The target is the bacterial UPF0102 protein CEN88_357.

Target sequence: MGDARKILGFRGEKRAVQFLVRKNYQILDQNLRLKFGEIDILAADGDDIVIVEVKTKTGDEMGNPLEQIDKKKRKKLLLLAREIYRLYPDRNIRIDAIGIEDNKIDHIKNAVGFE

Starting minibinder: QVDPDKYKMNFAPRGGGKKMLVVVVIDEDATPEERDEIVEEAIKKVKEFAKKNGIDDEDLIKKLEKEIKENKEADVIIINV

The two are predicted to dock like this:
Amino acid sequence: MGDARKILGFRGEKRAVQFLVRKNYQILDQNLRLKFGEIDILAADGDDIVIVEVKTKTGDEMGNPLEQIDKKKRKKLLLLAREIYRLYPDRNIRIDAIGIEDNKIDHIKNAVGFE
Amino acid sequence: QVDPDKYKMNFAPRGGGKKMLVVVVIDEDATPEERDEIVEEAIKKVKEFAKKNGIDDEDLIKKLEKEIKENKEADVIIINV
Repeated sequence: MGDARKILGFRGEKRAVQFLVRKNYQILDQNLRLKFGEIDILAADGDDIVIVEVKTKTGDEMGNPLEQIDKKKRKKLLLLAREIYRLYPDRNIRIDAIGIEDNKIDHIKNAVGFE
Repeated sequence: QVDPDKYKMNFAPRGGGKKMLVVVVIDEDATPEERDEIVEEAIKKVKEFAKKNGIDDEDLIKKLEKEIKENKEADVIIINV
């Protein structure tokens, strides 16, 4: 069961990478481990540096990607964004979510706001 | 020679510049000949990118070349070495 969940997550992240590259994002890293956690995909969208959280949907209980990012995860993503800002201090940092469900990809820009 | 709409490529240095992330996205309608040409172009660009970024590890570059060639039938090639 643990292996099946890893395989599903890997396939979802691969599909998210493909989706982003087709939208002309530059992929900077995958599964980037930082002090406060791991970034699924780090990308550039023009001058924006984008932290991308990938969620693969399992069953009907999962909605859009924004609904799957609880308060604790949002706080962790904001801490990760501060770490990224130190690496790219002259760039805008954005946090997006990508939800993958079978044949559908939902991409939500600015899924976590700094404001 | 190869239609630029048939593929997209993305390269990034990793691990303080001693490793590379290679992403090649190939249109599902690419013919076997087009895939071979895209793969050769990817290998060429990996070598150019490595040179520009001070990555001169010949074993790493050979591994990248082998993995790109071995995955030429995939629509998405992601190699993290």

All structures were modelled, and the effect of each swap was judged from a computed interface score rather than measured.

## Candidate 1: A12->L

The starting design served as the first template. Its A12, in strand 1, rested against target L28. With leucine there, predicted binding was sharply reduced, and the template was kept. The complex could not be modelled reliably, suggesting too little room for a larger side chain.

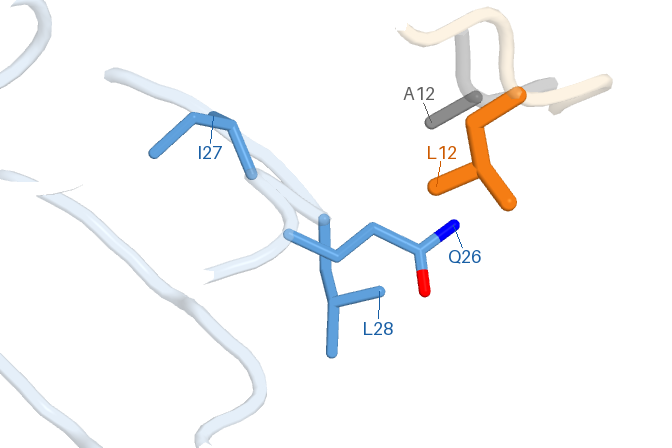
A12->L near target Q26, I27 and L28, with the old side chain gray, the new one orange and target residues blue. Dashes in these pictures mark polar contacts in a single prediction; some don't hold up in repeat predictions, and the text doesn't count them.

## Candidate 2: R14->Q/L21->Y/V25->Y

Binder loop residue R14 formed a salt bridge with target D29. In strand 2, L21 lay against target I27 and D29, and V25 against target Q18, V21 and R22. The candidate was far inferior by the score and was dropped. Its placement was uncertain, and either the lost charge or the bulky rings could have been responsible.

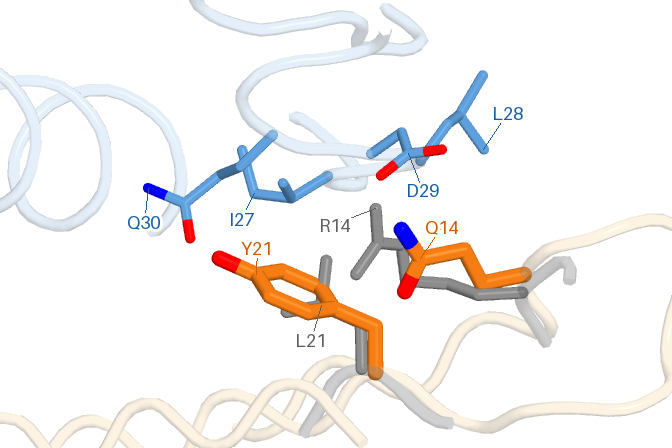
L21->Y and R14->Q, laid onto the template's pose, near target I27, L28, D29 and Q30.

## Candidate 3: L21->Q

Binder L21, which touched target I27 and D29, was swapped alone. The result was expected to be a much weaker binder and was discarded. No dependable binding mode emerged; a polar amide was probably a poor cover for the hydrophobic target I27.

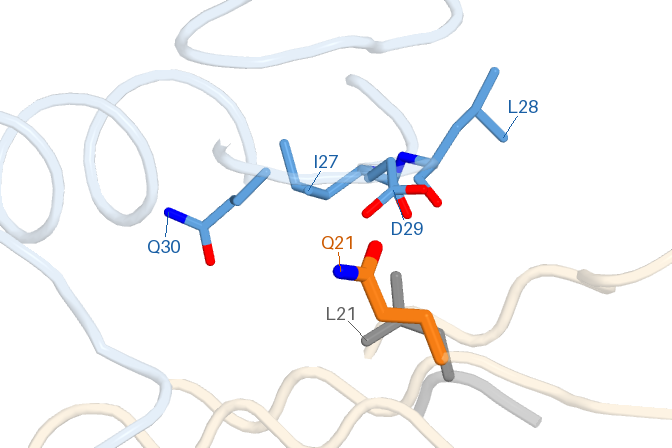
L21->Q near target I27, L28, D29 and Q30.

## Candidate 4: N10->E/I26->V/V76->A

Binder N10, in strand 1, touched target Q26 and I27 and hydrogen-bonded to the latter's backbone. Binder I26 grazed target R22, while V76, in strand 3, met target K14 and Q18. Predicted binding was greatly reduced, so the template stayed. The arrangement was unresolved. Glutamate lacks asparagine's hydrogen-bond donor, a plausible cause that these combined swaps could not establish.

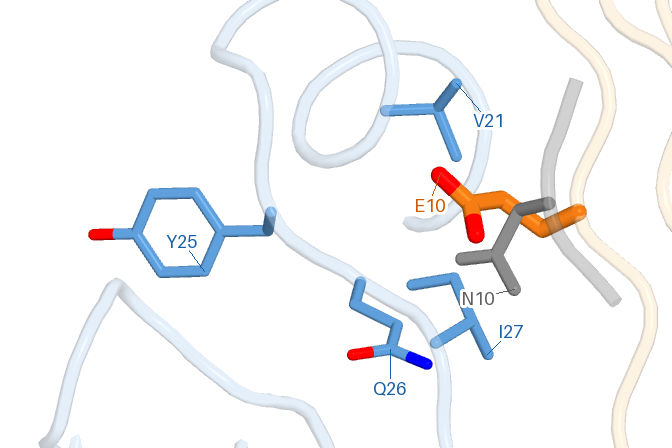
N10->E near target V21, Y25, Q26 and I27.

## Candidate 5: E37->Q/V76->A/N80->Q

Binder V76 sat against target K14 and Q18, while E37 in helix 1 and N80 in strand 3 had no lasting target contacts. Predicted binding was improved, and this became the template.

A76 kept both neighbors and added a hydrogen bond from its backbone to target K14. Q80 touched target Q30 and bonded to its backbone, probably helped by its extra length. Q37 stayed out of contact, and binder R14 lost its packing against target D29. No single swap could be credited, but A76 now seemed an unlikely sole cause of candidate 4's decline.

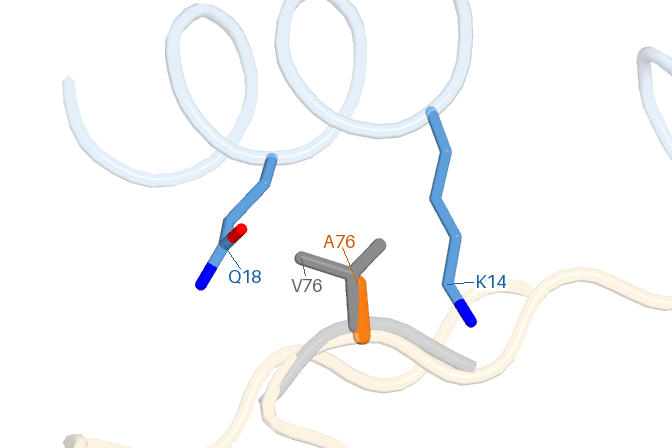
V76->A near target K14 and Q18, with the old binder laid onto the new pose.

## Candidate 6: K63->Q/E67->H/E70->G

These three residues of binder helix 2 had no persistent contact with the target. The candidate was inferior by the score and was set aside. The replacements made none either, so contacts did not explain the result, though glycine may have loosened the helix.

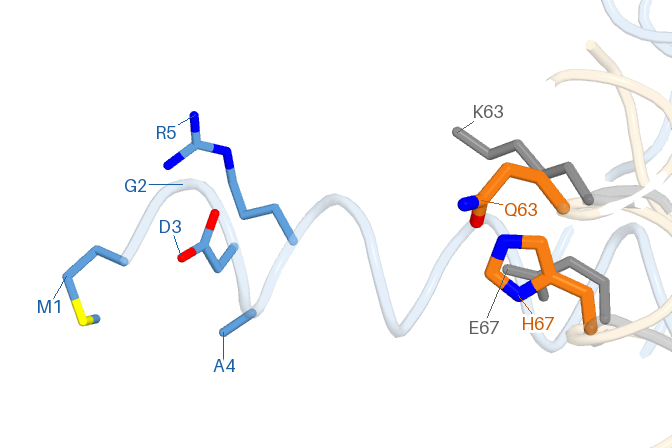
K63->Q and E67->H with target residues M1 through R5.

## Candidate 7: A74->E

Binder A74, in a loop, only brushed target K14. The glutamate variant was expected to be a stronger binder and became the template. E74 formed a salt bridge with that lysine. Since the swap came alone, the gain belonged to it, most likely through the added reach and complementary charge.

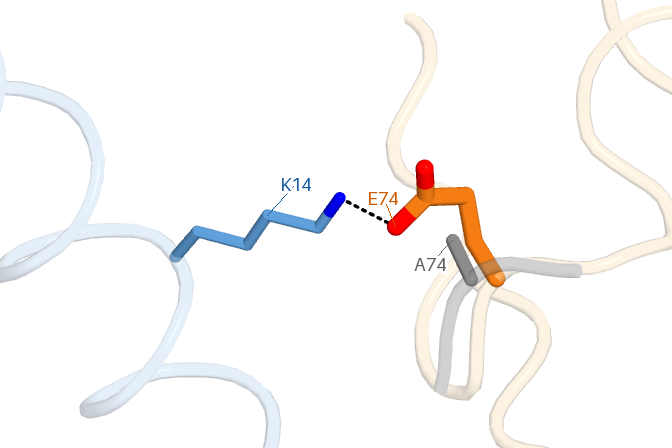
A74->E near target K14.

## Candidate 8: G15->I/E33->K

Neither G15, in a binder loop, nor E33, in helix 1, engaged the target consistently. Predicted binding was improved, and both swaps were carried forward.

I15 settled against target L32, and its backbone hydrogen-bonded to target D29. Binder R14 regained its packing on target D29 and bonded to the backbone of target Q30, while binder Q80 shifted its bond from that backbone to the Q30 side chain. A hydrophobic anchor may have steadied a flexible loop, although an indirect effect of K33, still out of contact, was not excluded.

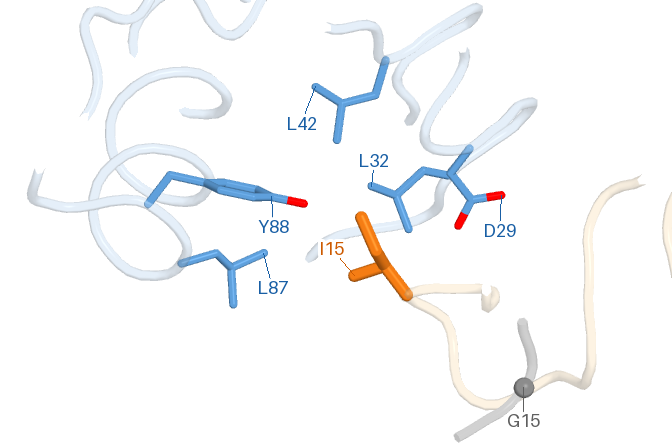
G15->I near target D29, L32, L42, L87 and Y88, with the old binder laid onto the new pose.

## Candidate 9: L21->K/V23->S

In binder strand 2, L21 covered target I27 and D29, and V23 touched target V17. This pair ranked far below the template by the score and was dropped. The binder could not be placed with confidence, plausibly because polar groups now faced a hydrophobic patch.

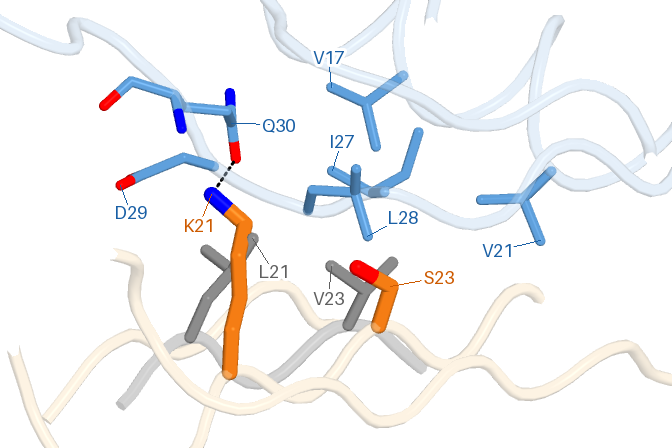
L21->K and V23->S near target V17, V21, I27, L28, D29 and Q30.

## Candidate 10: K8->M/N10->E/A12->I

Along binder strand 1, K8 lay on target V21 and R22 and hydrogen-bonded to target N24, N10 bonded to the backbone of target I27, and A12 met target L28. A much weaker binder was predicted, and the template was retained. No reliable complex was obtained. The swaps removed two side-chain donors and again enlarged position 12, any of which might have mattered.

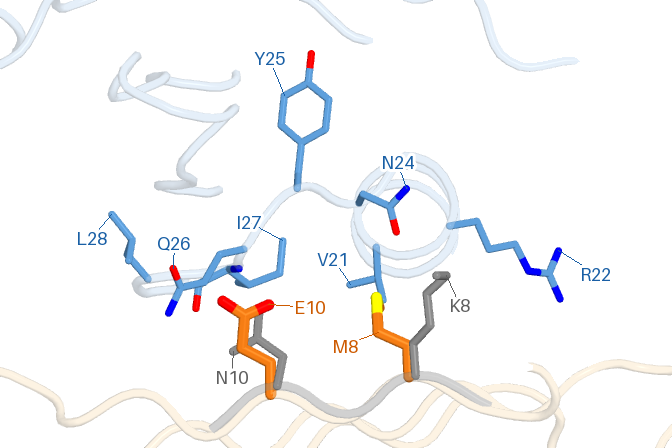
N10->E and K8->M, laid onto the template's pose, near target V21, R22 and N24 through L28.

## Candidate 11: R14->S/I15->R/A76->E

Binder R14 paired with target D29 and the Q30 backbone, I15 engaged target D29 and L32, and A76 met target K14 and Q18. Predicted binding was heavily reduced, leaving the template in place.

S14 hardly reached target D29, R15 moved to target L87, and E76 kept its neighbors but lost the backbone bond. Binder E74 lost its salt bridge, and Q80 traded bonds to target Q30 and N31 for one to D29. Losing both salt bridges and the loop's anchor probably contributed.

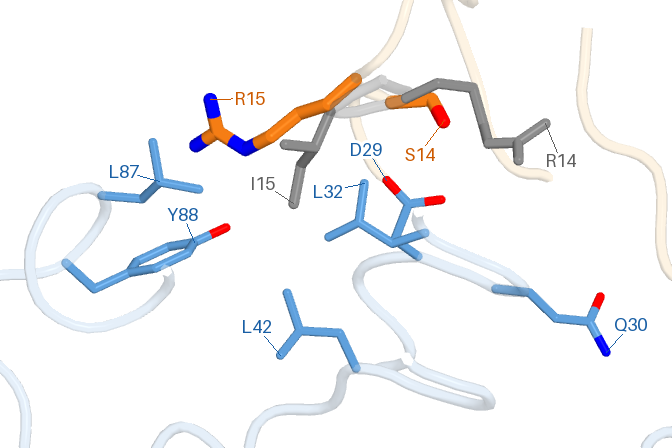
I15->R and R14->S near target D29, Q30, L32, L42, L87 and Y88.

## Candidate 12: R14->K/L21->P/E67->D

Binder R14 held target D29 and Q30, L21 touched target I27 and D29, and E67 made no regular contact. The score marked this candidate as far inferior, and it was discarded. Its binding mode was undetermined. Lysine preserved the charge, but proline tends to disrupt strands and was the likelier problem.

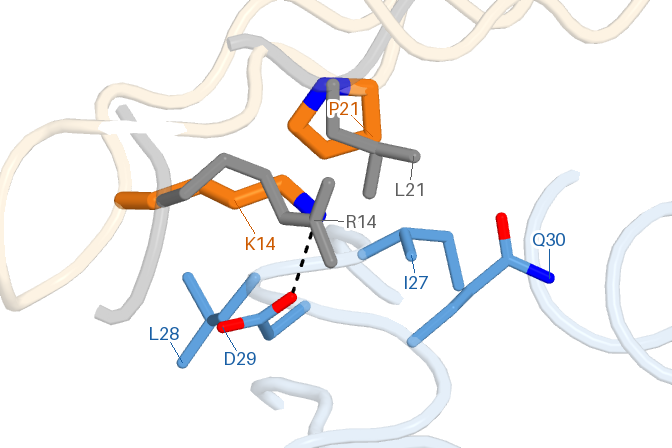
L21->P and R14->K near target I27, L28, D29 and Q30.

## Candidate 13: Q80->W

Binder Q80 hydrogen-bonded to target Q30 and N31. Tryptophan was expected to give a far weaker binder and was not adopted. W80 only skimmed those residues, and a new contact between binder I15 and target L87 did not compensate. This polar site apparently suited a flexible amide better than a large ring.

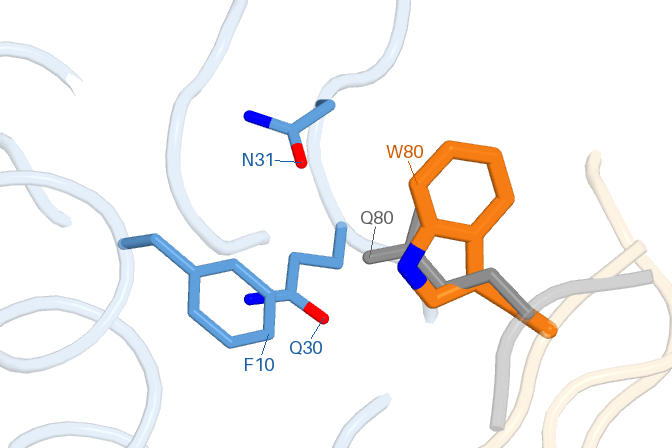
Q80->W near target F10, Q30 and N31.

## Candidate 14: V23->I/E28->P

Binder V23 touched target V17, while loop residue E28 had no sustained contact. The candidate was superior by the score and became the template.

I23 reached both target V17 and I27, and P28 lightly touched target R22. Binder A76 lost its packing on target K14, and Q80 its bond to target Q30. The extra methyl group probably filled the hydrophobic patch better, though proline might also have helped by stiffening its loop.

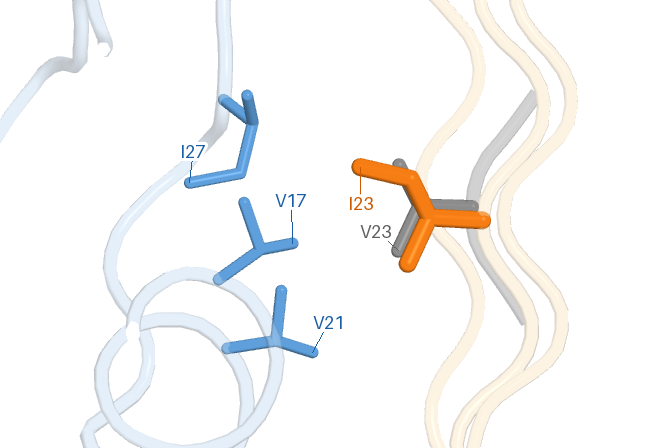
V23->I near target V17, V21 and I27.

## Candidate 15: N10->H/L21->I/D75->E

Binder N10 bonded to the backbone of target I27, L21 touched target I27, D29 and Q30, and loop residue D75 grazed target Q18 and R22. Predicted binding was drastically reduced, and the template stood. The model found no trustworthy placement. As isoleucine is also hydrophobic, precise shape may have mattered at position 21, position 10 or both.

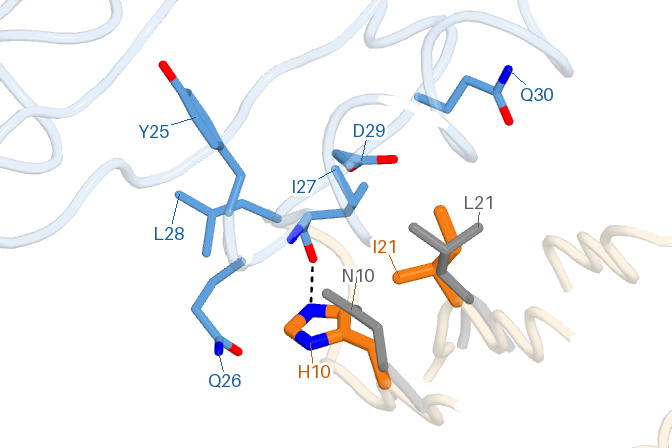
N10->H and L21->I near target residues Y25 through Q30.

## Candidate 16: R14->Q/V25->D/D75->A

Binder R14 was salt-bridged to target D29, V25 lay against target Q18, V21 and R22, and D75 brushed target Q18 and R22. The variant was expected to bind much more weakly and was dropped.

Q14 retained a hydrogen bond to target D29. D25 bonded to target Q18 and formed a salt bridge with R22, but left V21, and A75 only grazed target Q18. Binder I15 gained target L87, while Q80 lost its bond to target N31. The new charge pair seemingly could not repay the lost pairing and hydrophobic cover.

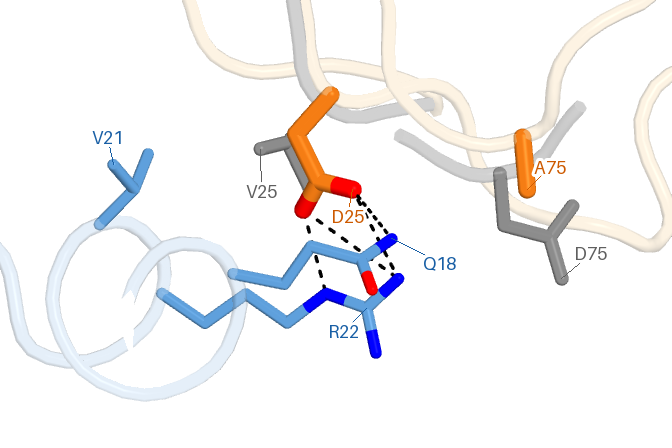
V25->D and D75->A near target Q18, V21 and R22.

## Candidate 17: F11->L/E73->N

Binder F11 in strand 1 and E73 in a loop had no stable target contacts. Predicted binding was essentially unchanged, so the template was kept. L11 made a backbone hydrogen bond to target Q26, but neither new side chain appeared to contribute.

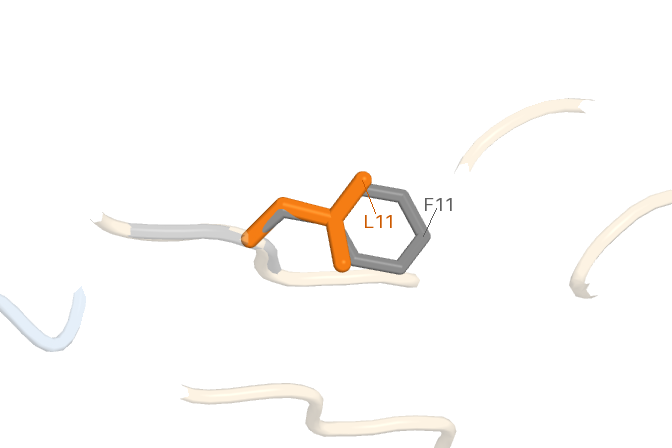
F11->L, with no target residue close enough to be drawn.

## Candidate 18: P13->R/K72->V

Binder P13, in strand 1, skimmed target L28, and loop residue K72 had no regular partner. The candidate was comparable by the score and was not carried forward. Both positions remained peripheral. Binder I15 picked up target L87 and I23 reached target V21, without evident benefit.

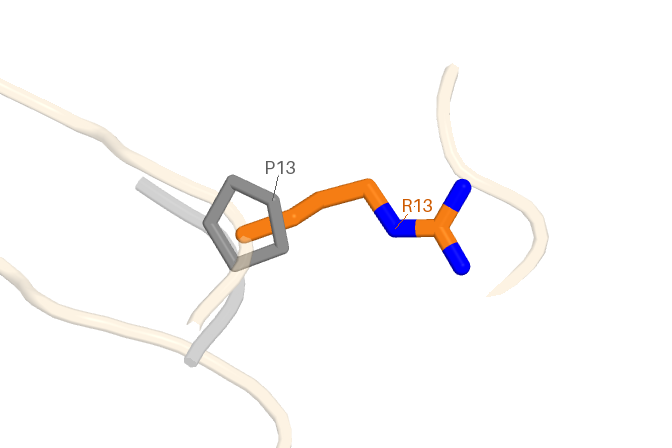
P13->R, with no target residue near enough to be shown.

## Candidate 19: P4->E/D27->E/P32->E

None of these binder residues, P4 and D27 in loops and P32 in helix 1, touched the target consistently. Predicted binding stayed about level, and the template remained. Only E27 found a partner, forming a salt bridge with target R22. Such a pair at the interface rim may gain little over contact with water.

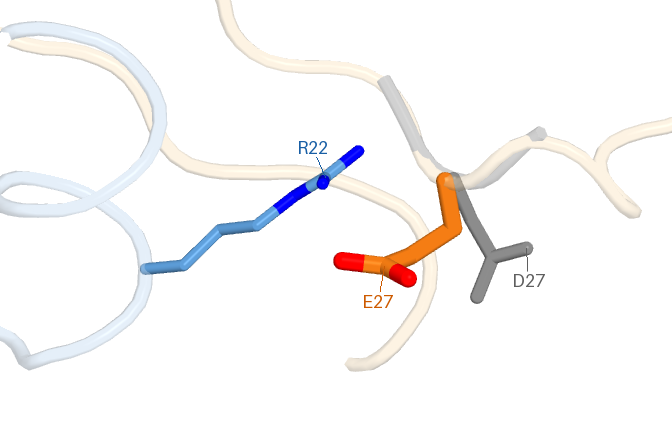
D27->E near target R22.

## What the predictions favor

Candidate 14 was the best overall, with a confidently modelled interface and far better predicted binding than the start. It carried G15->I/V23->I/E28->P/E33->K/E37->Q/A74->E/V76->A/N80->Q.

Final sequence: QVDPDKYKMNFAPRIGGKKMLVIVVIDPDATPKERDQIVEEAIKKVKEFAKKNGIDDEDLIKKLEKEIKENKEEDAIIIQV

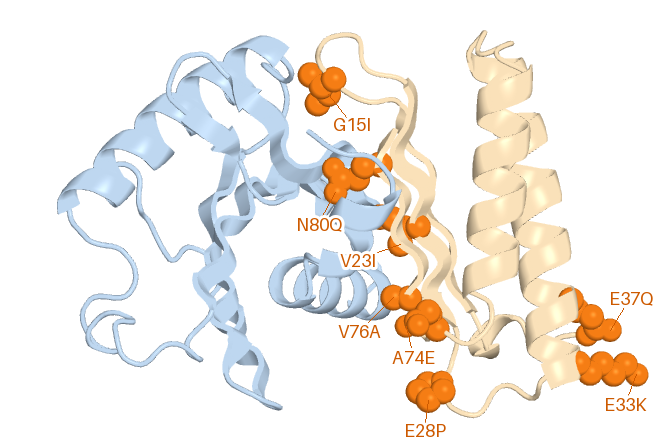
The whole final complex, with the target pale blue, the binder pale orange and side chains that differ from the start as orange spheres.

The predictions favored a hydrophobic center, with binder L21, I23, V25 and I78 covering target V17, V21 and I27, and binder I15 reaching target L32. Small side chains suited binder position 12, against target L28, and position 76, whose backbone bonded to target K14.

Around this center they favored matched polar partners: an acid at binder 74 for target K14, arginine at 14 for target D29, glutamine at 80 for target Q30 and N31, asparagine at 10 for the target I27 backbone, and lysine at 8 for target N24. Single swaps supported the choices at 12, 21, 74 and 80; the rest relied on combined swaps or modelled contacts alone.

The predictions argued against bulk at binder 12 or 80 and polar residues in the hydrophobic center. Every candidate that replaced binder N10, R14 or L21 scored far lower, even with similar chemistry, while an added salt bridge to target R22 never came with a predicted gain.